# Reading a nanobody interface, mutation by mutation

The target is a DUF1858 domain-containing protein from Clostridium, a small domain of the "unknown function" class. Its partner here is a nanobody, a single antibody domain that reaches out with three loops, CDR1 to CDR3. Everything below, structures and binding outcomes alike, is computed by a model; nothing has been measured.

Target: MKNILDMNKTIYDLCKENFTLRERLKNIGFEDIANDKMLNTVGRIMTIPKGAKIKGYDINEVKEKLIKEGYYIV

Starting nanobody: QVQLVESGGGLVQAGGSLRLSCVVSGSVGRVIAMGWYRQAPGKQRELVAAIYSDDEKSYVDSVKGRFTISKDNAKKTVYLQMNSLKPEDTADYFCNLVYLRGPLKDVWGQGTQVTVSS

Residues are counted sequentially along each chain, not by an antibody numbering scheme.

The site on the target combines helix and loop residues. Ile45 and Ile54 offer greasy surface, Lys37 and Lys50 carry positive charge, and Asp32 and Ile33 sit in a loop. In the starting model, the binder's CDR1 meets Ile54, CDR2 meets Ile45 and Lys50, and CDR3 spans Asp32, Ile33, Lys37 and Thr41. Each mutant below is compared with the parent sequence, meaning the best design so far.

## R30Q and A50G

Would R30Q in CDR1 plus A50G in CDR2 be a gain or a loss for binding to the target? A loss, by the model's prediction, so the parent sequence stays. Arg30 only grazes the target's Ile54, while Ala50 rests against Ile45. In the mutant, neither new residue is placed with confidence. Glycine has no side chain to offer Ile45, which may contribute, but the pair can't be separated.

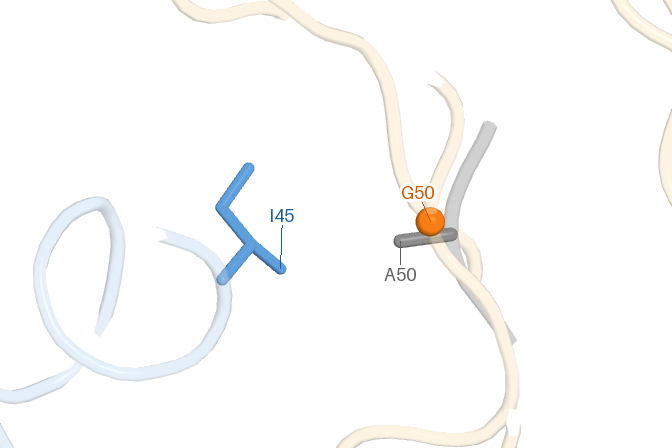
Close-up of A50G near the target's Ile45, with the old side chain gray, the new one orange and the target blue. Only one of the repeated predictions is pictured each time, with dashes for its possible hydrogen bonds; the text goes by what most predictions agree on, which may be fewer bonds.

## R30K and L100N

What's the pair R30K, in CDR1, and L100N, in CDR3, likely to do to binding? Likely nothing, the model predicts, and the parent sequence is kept. Both original residues touch Ile54 only lightly. Lys30 loses that touch and Asn100 keeps it. Elsewhere, binder residues Tyr37 and Leu47 gain packing while Val98, Pro103 and Asp106 lose some, so the changes may offset one another.

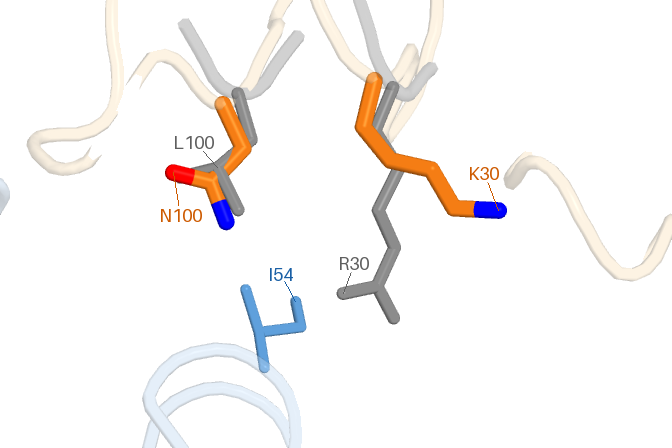
Close-up of L100N and R30K near the target's Ile54.

## L104D

What would you expect if L104D, in CDR3, were applied to the binder and then tested against the target? Expect weaker binding, likely; the parent sequence stays. Leu104 packs on Asp32 and Ile33, and its backbone hydrogen-bonds to Asp32. The model can't place Asp104 confidently. A plausible reason is charge: this puts an acid where the target already has one, Asp32.

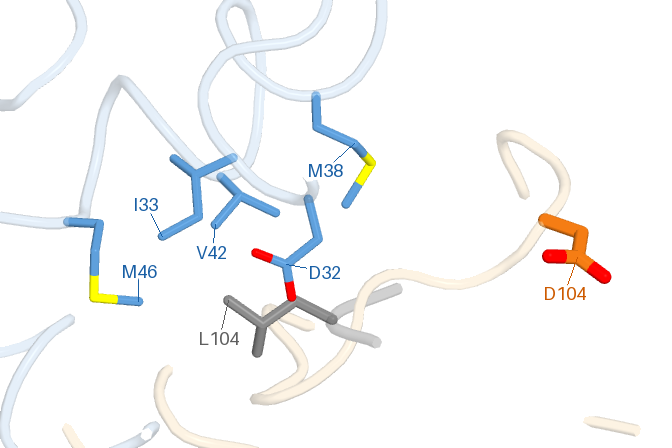
Close-up of L104D, laid onto the earlier design's pose, with target residues Asp32, Ile33, Met38, Val42 and Met46.

## K105F

Would K105F, one position along in CDR3, be a gain or a loss for binding to the target? Neither one, according to the prediction, and the mutation isn't carried forward. Lys105 makes only slight contact with Met38, and so does Phe105. The larger aromatic ring finds no new partner, while neighboring Asp106 loses its packing on Thr41. Size seems to count for little when a side chain has nothing to press against.

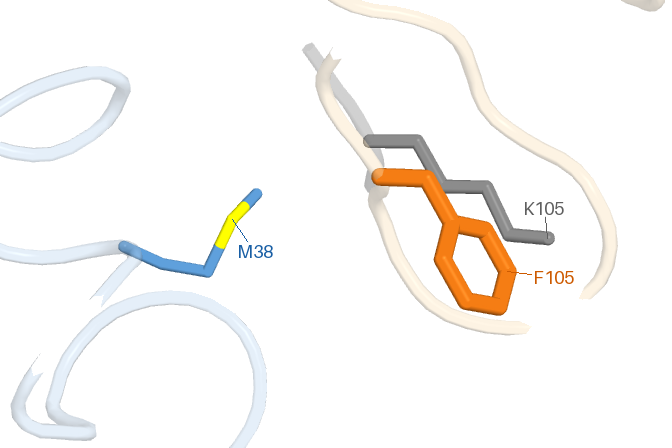
Close-up of K105F near the target's Met38.

## D54S and L104F

What's D54S in CDR2, joined with L104F in CDR3, likely to do to binding? Likely enhance it, in the model's estimate, and this mutant becomes the new parent sequence. Asp54 gives up a salt bridge with Lys50, and Ser54 has no steady contact; Tyr52 also stops packing on Lys50. Phe104, however, keeps the backbone hydrogen bond to Asp32 and the packing on Asp32 and Ile33, then adds Val42, Met46, Ile54 and Lys55. The broad new packing probably outweighs the lost charge pair, though the mutations weren't tested apart.

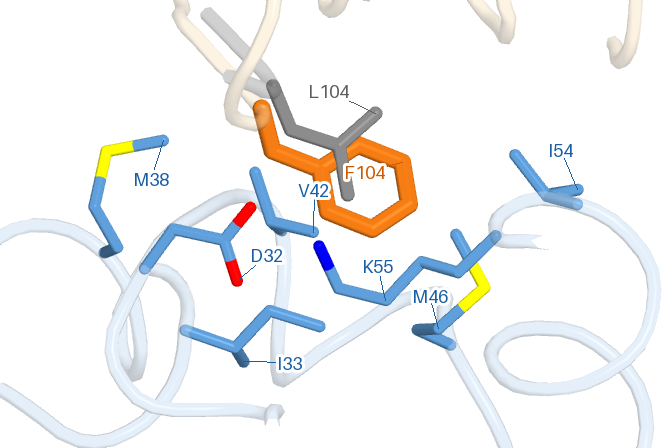
Close-up of L104F with target residues Asp32, Ile33, Met38, Val42, Met46, Ile54 and Lys55.

## A50Y and D106W

What would you expect if A50Y, in CDR2, and D106W, in CDR3, were applied to the binder and then tested against the target? Expect weaker binding, probably, so the parent sequence holds. Tyr50 still packs on Ile45, as Ala50 did. Asp106 had a salt bridge with Lys37, a hydrogen bond to Thr41 and packing on Met38 and Thr41; Trp106 only brushes the last two. Arg30 gains a hydrogen bond to the backbone of Ile54. Losing the negative charge beside Lys37 is a likely cost, but the pair shares the result.

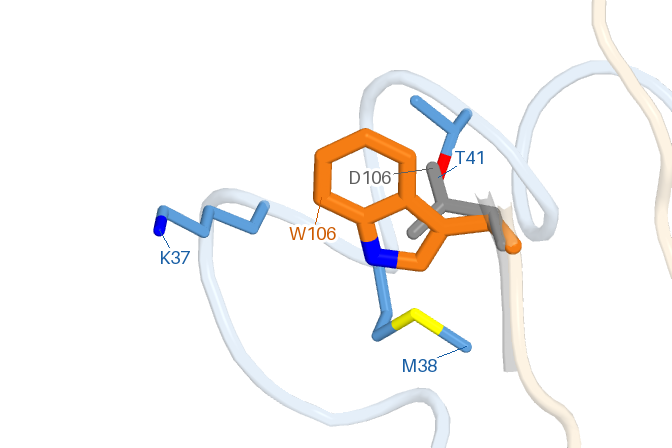
Close-up of D106W near the target's Lys37, Met38 and Thr41.

## N96T

Would N96T, at the start of CDR3, be a gain or a loss for binding to the target? A loss, and a large one, the model predicts; Asn96 stays in the parent sequence. That is striking, because Asn96 makes only light contact with Thr41. The model finds no trustworthy placement for Thr96, so the contacts don't explain the size of the drop.

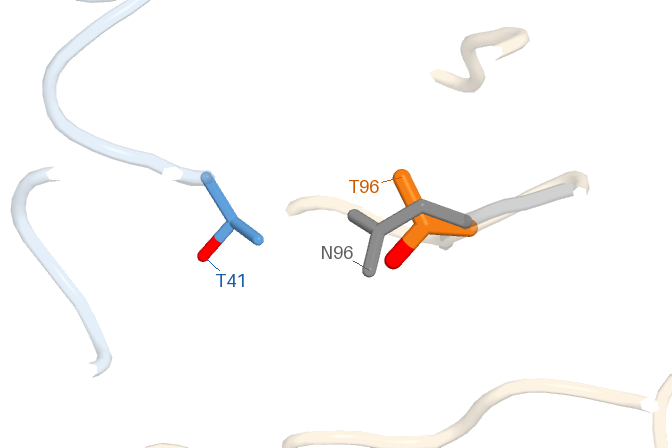
Close-up of N96T, laid onto the earlier design's pose, near the target's Thr41.

## Y52R

What's Y52R, in CDR2, likely to do to binding? Likely diminish it, by the model's reckoning, and the parent sequence is unchanged. Arg52 preserves what Tyr52 did: a hydrogen bond to the backbone of Ile45 and packing on that residue. What's new is a positive charge close to the target's Lys50, also positive. Repulsion between the two is the likely reason.

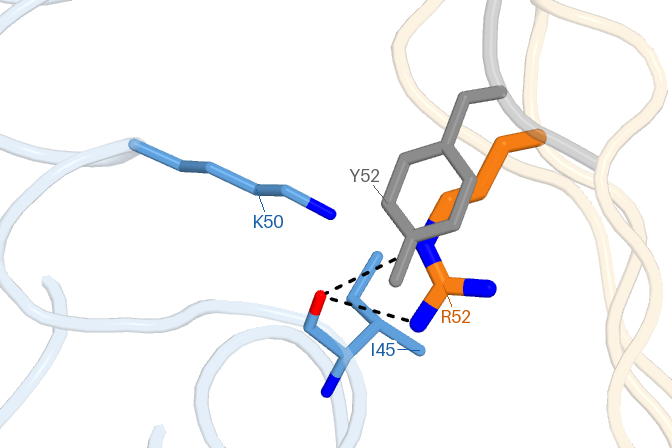
Close-up of Y52R near the target's Ile45 and Lys50.

## A33V and V98L

What would you expect if A33V, in CDR1, and V98L, in CDR3, were applied to the binder and then tested against the target? Expect much weaker binding, likely, with the parent sequence kept. Val33 packs on Ile45, which Ala33 only grazed, but Leu98 holds Val42 and lets go of Ile45. Phe104 also loses Val42 and Met46, and Asp106 loses its salt bridge with Lys37. The extra bulk may disturb neighboring contacts, though which mutation is responsible stays open.

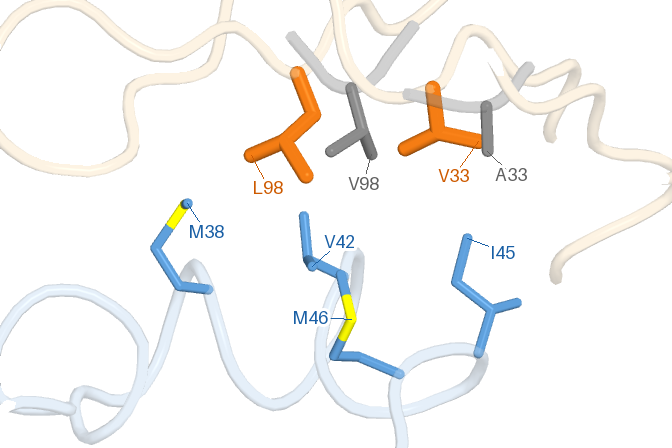
Close-up of V98L and A33V with target residues Met38, Val42, Ile45 and Met46.

## L100F

Would L100F, in CDR3, be a gain or a loss for binding to the target? A gain, the model predicts, and Phe100 joins the parent sequence. Leu100 barely reached Ile54; Phe100 packs on both Ile54 and Lys55. This mutation was made alone, so the gain is its own. The larger aromatic side chain probably covers more of the surface there.

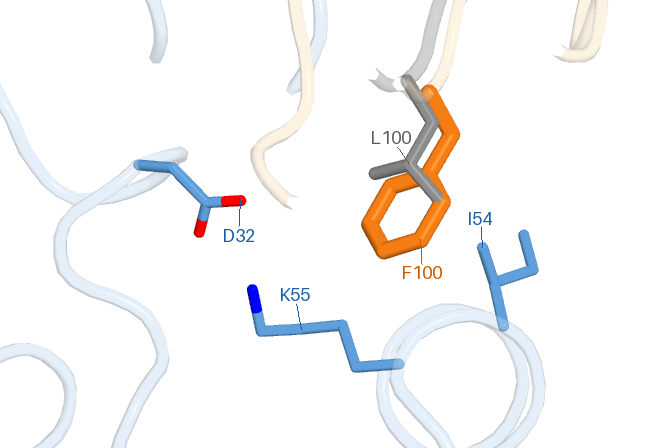
Close-up of L100F with target residues Asp32, Ile54 and Lys55.

## Y52F and S53D

What's Y52F, with S53D beside it in CDR2, likely to do to binding? Likely enhance it, the model suggests, and both mutations are carried into the parent sequence. Phe52 still packs on Ile45 but, lacking the hydroxyl, loses the hydrogen bond to that residue's backbone. Asp53 makes no steady contact, just like Ser53, and Val98 stops packing on Ile45. The listed contacts show losses only, so they don't explain the gain.

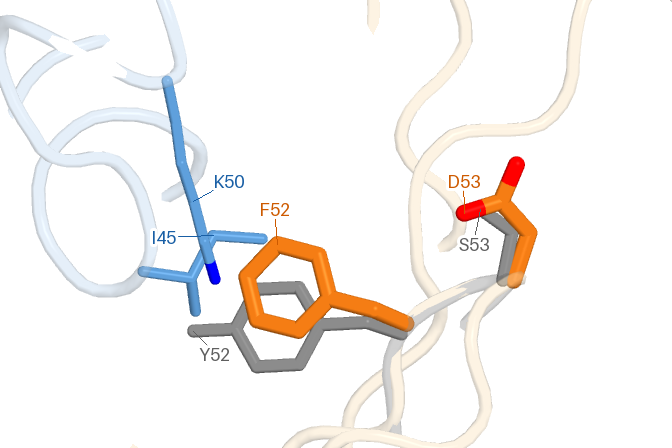
Close-up of Y52F and S53D near the target's Ile45 and Lys50.

## A33T and E56D

What would you expect if A33T, in CDR1, and E56D, in CDR2, were applied to the binder and then tested against the target? Expect far weaker binding, probably; the parent sequence remains. Thr33 packs on Ile45 where Ala33 merely touched it, and Asp56 keeps Glu56's salt bridge with Lys50. Leu47 loses packing on Arg44. That seems too little to account for so large a drop.

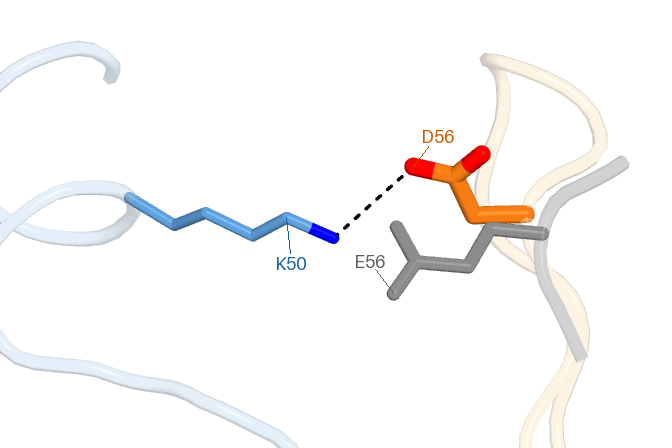
Close-up of E56D near the target's Lys50.

## I32L and S58I

Would I32L, in CDR1, plus S58I, in CDR2, be a gain or a loss for binding to the target? A loss, in the model's view, so neither is kept. Leu32 packs on Ile54 just as Ile32 did, and Ile58 gains packing on Ile45 where Ser58 had no steady contact. On paper the mutant has more contact, yet it is predicted to bind less well, and the contacts don't say why.

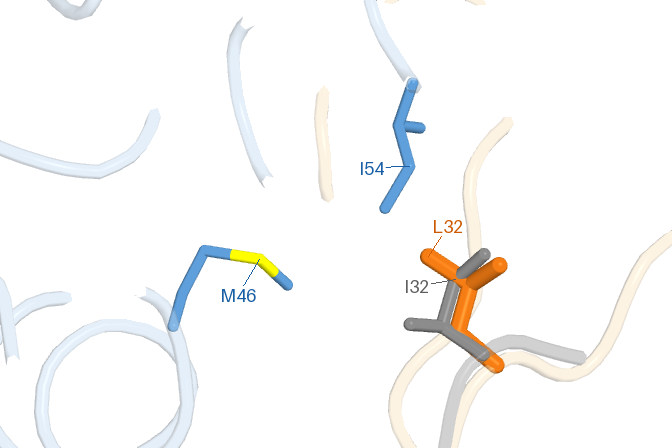
Close-up of I32L near the target's Met46 and Ile54.

## A33G

What's A33G, in CDR1, likely to do to binding? Likely diminish it, the model predicts, and Ala33 stays in the parent sequence. Ala33 lightly touches Ile45; Gly33 has no steady contact, although Val98 regains packing on Ile45. Removing even a small side chain may leave this spot underfilled.

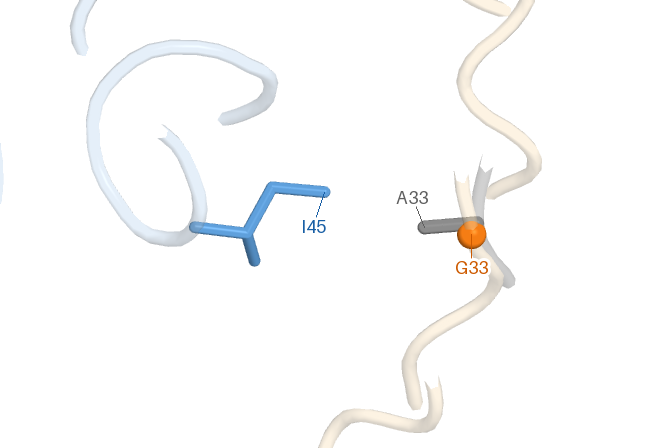
Close-up of A33G near the target's Ile45.

## I32L

What would you expect if I32L, now without a companion, were applied to the binder and then tested against the target? Expect much weaker binding, likely, and Ile32 is retained. Leu32 still packs on Ile54, and Val98 even regains Ile45. Leucine and isoleucine are equally greasy in broad terms but differently branched, so shape may matter here; the contacts themselves don't show it.

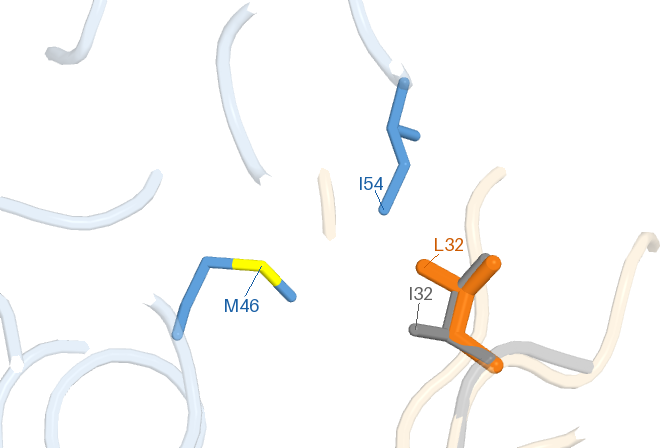
Close-up of I32L, tested alone, near the target's Met46 and Ile54.

## I32L and D106T

Would I32L in CDR1 with D106T in CDR3 be a gain or a loss for binding to the target? A large loss, by prediction, leaving the parent sequence in place. Leu32 keeps Ile54. Thr106 only skims Lys37, Met38, Thr41 and Val42, without Asp106's salt bridge to Lys37 or hydrogen bond to Thr41. Tyr37 and Leu47 lose packing too. An uncharged residue can't pair with Lys37, but I32L alone was already costly, so D106T's share is unclear.

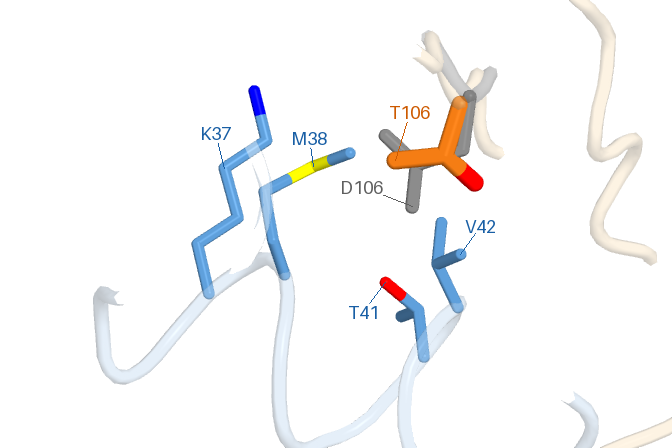
Close-up of D106T with target residues Lys37, Met38, Thr41 and Val42.

## S54D and E56S

What's the CDR2 pair S54D and E56S likely to do to binding? Likely diminish it, the model indicates, so the parent sequence stands. Asp54 returns an acid to that position but only touches Lys50 lightly, and Ser56 does no more, whereas Glu56 formed a salt bridge there. Moving the negative charge from 56 to 54 apparently doesn't replace that bond.

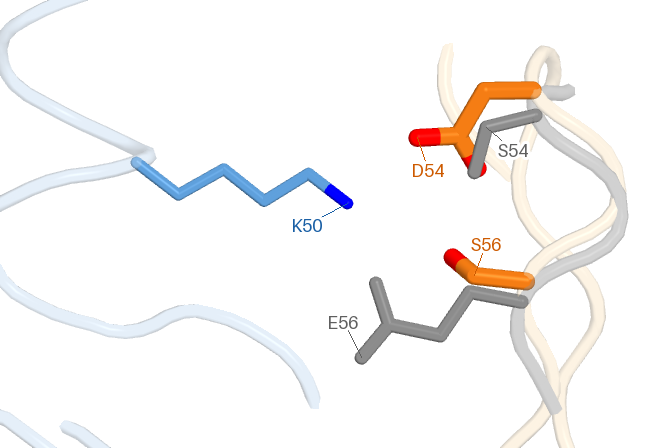
Close-up of E56S and S54D near the target's Lys50.

## F100V and F104W

What would you expect if F100V and F104W, both in CDR3, were applied to the binder and then tested against the target? Expect far weaker binding, likely, with both phenylalanines kept. Val100 loses Phe100's packing on Ile54 and Lys55. Trp104 packs on all the residues Phe104 did, but without the backbone hydrogen bond to Asp32. Phe52 gains Met46, while Pro103 loses Asp32. Valine is probably too small to cover Phe100's patch, though the two effects remain tangled.

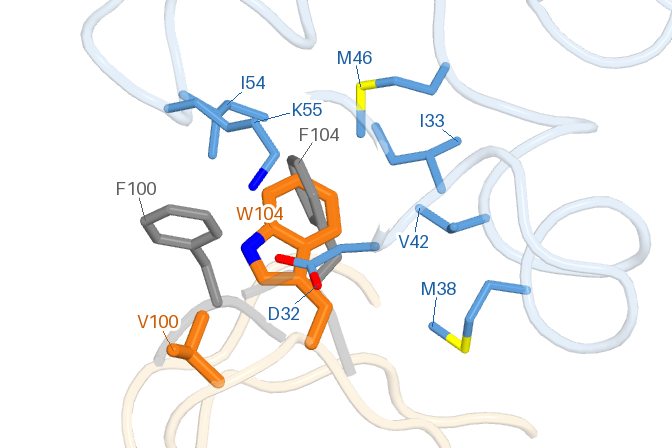
Close-up of F104W and F100V with target residues Asp32, Ile33, Met38, Val42, Met46, Ile54 and Lys55.

## E56D and F104N

Would E56D in CDR2 and F104N in CDR3 be a gain or a loss for binding to the target? A large loss, the model predicts, and the parent sequence stays. Glu56 had its salt bridge with Lys50, and Phe104 its wide packing and backbone hydrogen bond to Asp32. The model places neither replacement confidently. Small, polar asparagine is a poor substitute for a greasy ring, which may be part of the cause.

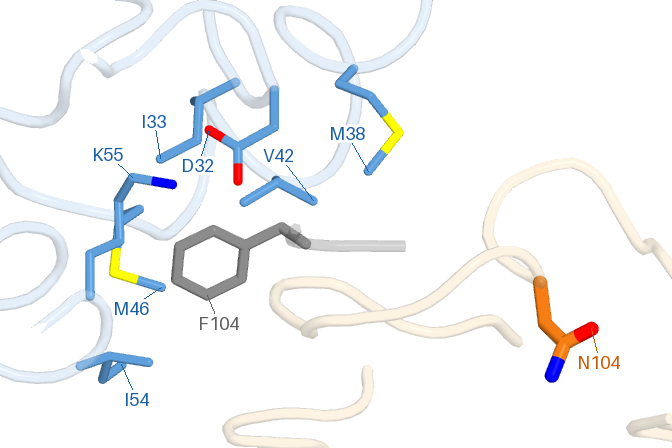
Close-up of F104N, laid onto the earlier design's pose, with target residues Asp32, Ile33, Met38, Val42, Met46, Ile54 and Lys55.

## The best design overall

The best design is the parent sequence that came out of Y52F and S53D. It carries five mutations relative to the start: Y52F, S53D, D54S, L100F and L104F. It is predicted to bind far better than the starting nanobody, through an interface the model places confidently.

Final nanobody: QVQLVESGGGLVQAGGSLRLSCVVSGSVGRVIAMGWYRQAPGKQRELVAAIFDSDEKSYVDSVKGRFTISKDNAKKTVYLQMNSLKPEDTADYFCNLVYFRGPFKDVWGQGTQVTVSS

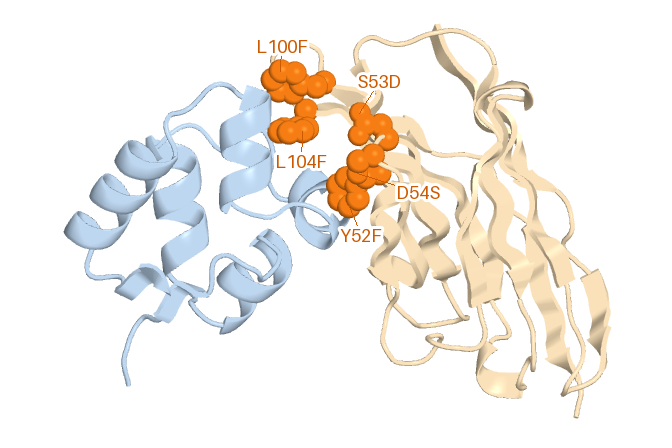
The whole final complex, target pale blue and binder pale orange, with the side chains that differ from the start as orange spheres.

## What this target wants from a binder

The predictions favor a broad aromatic side chain at binder position 104, spread over Ile33, Val42, Met46 and Ile54. Phenylalanine arrived with D54S, so its credit isn't fully isolated, but aspartate alone did worse, and tryptophan and asparagine did much worse in pairs. Position 100 also favors phenylalanine, the clearest single gain, against Ile54 and Lys55.

Charge should answer the target's lysines. The predictions favor Asp106 facing Lys37 and Glu56 facing Lys50; every replacement tried at either position came with a loss, though always beside another mutation. A positive charge at 52 is best avoided, while phenylalanine there is acceptable, at least alongside Asp53.

Finally, the predictions favor leaving some modest residues alone. Ile32, Ala33 and Asn96 each lost ground when changed singly, even to similar residues, and the contacts only partly show why. Ala50 fared no better as glycine or tyrosine, though both came in pairs. Added contact isn't enough by itself: several mutants gained packing on Ile45 and were still predicted to bind less well.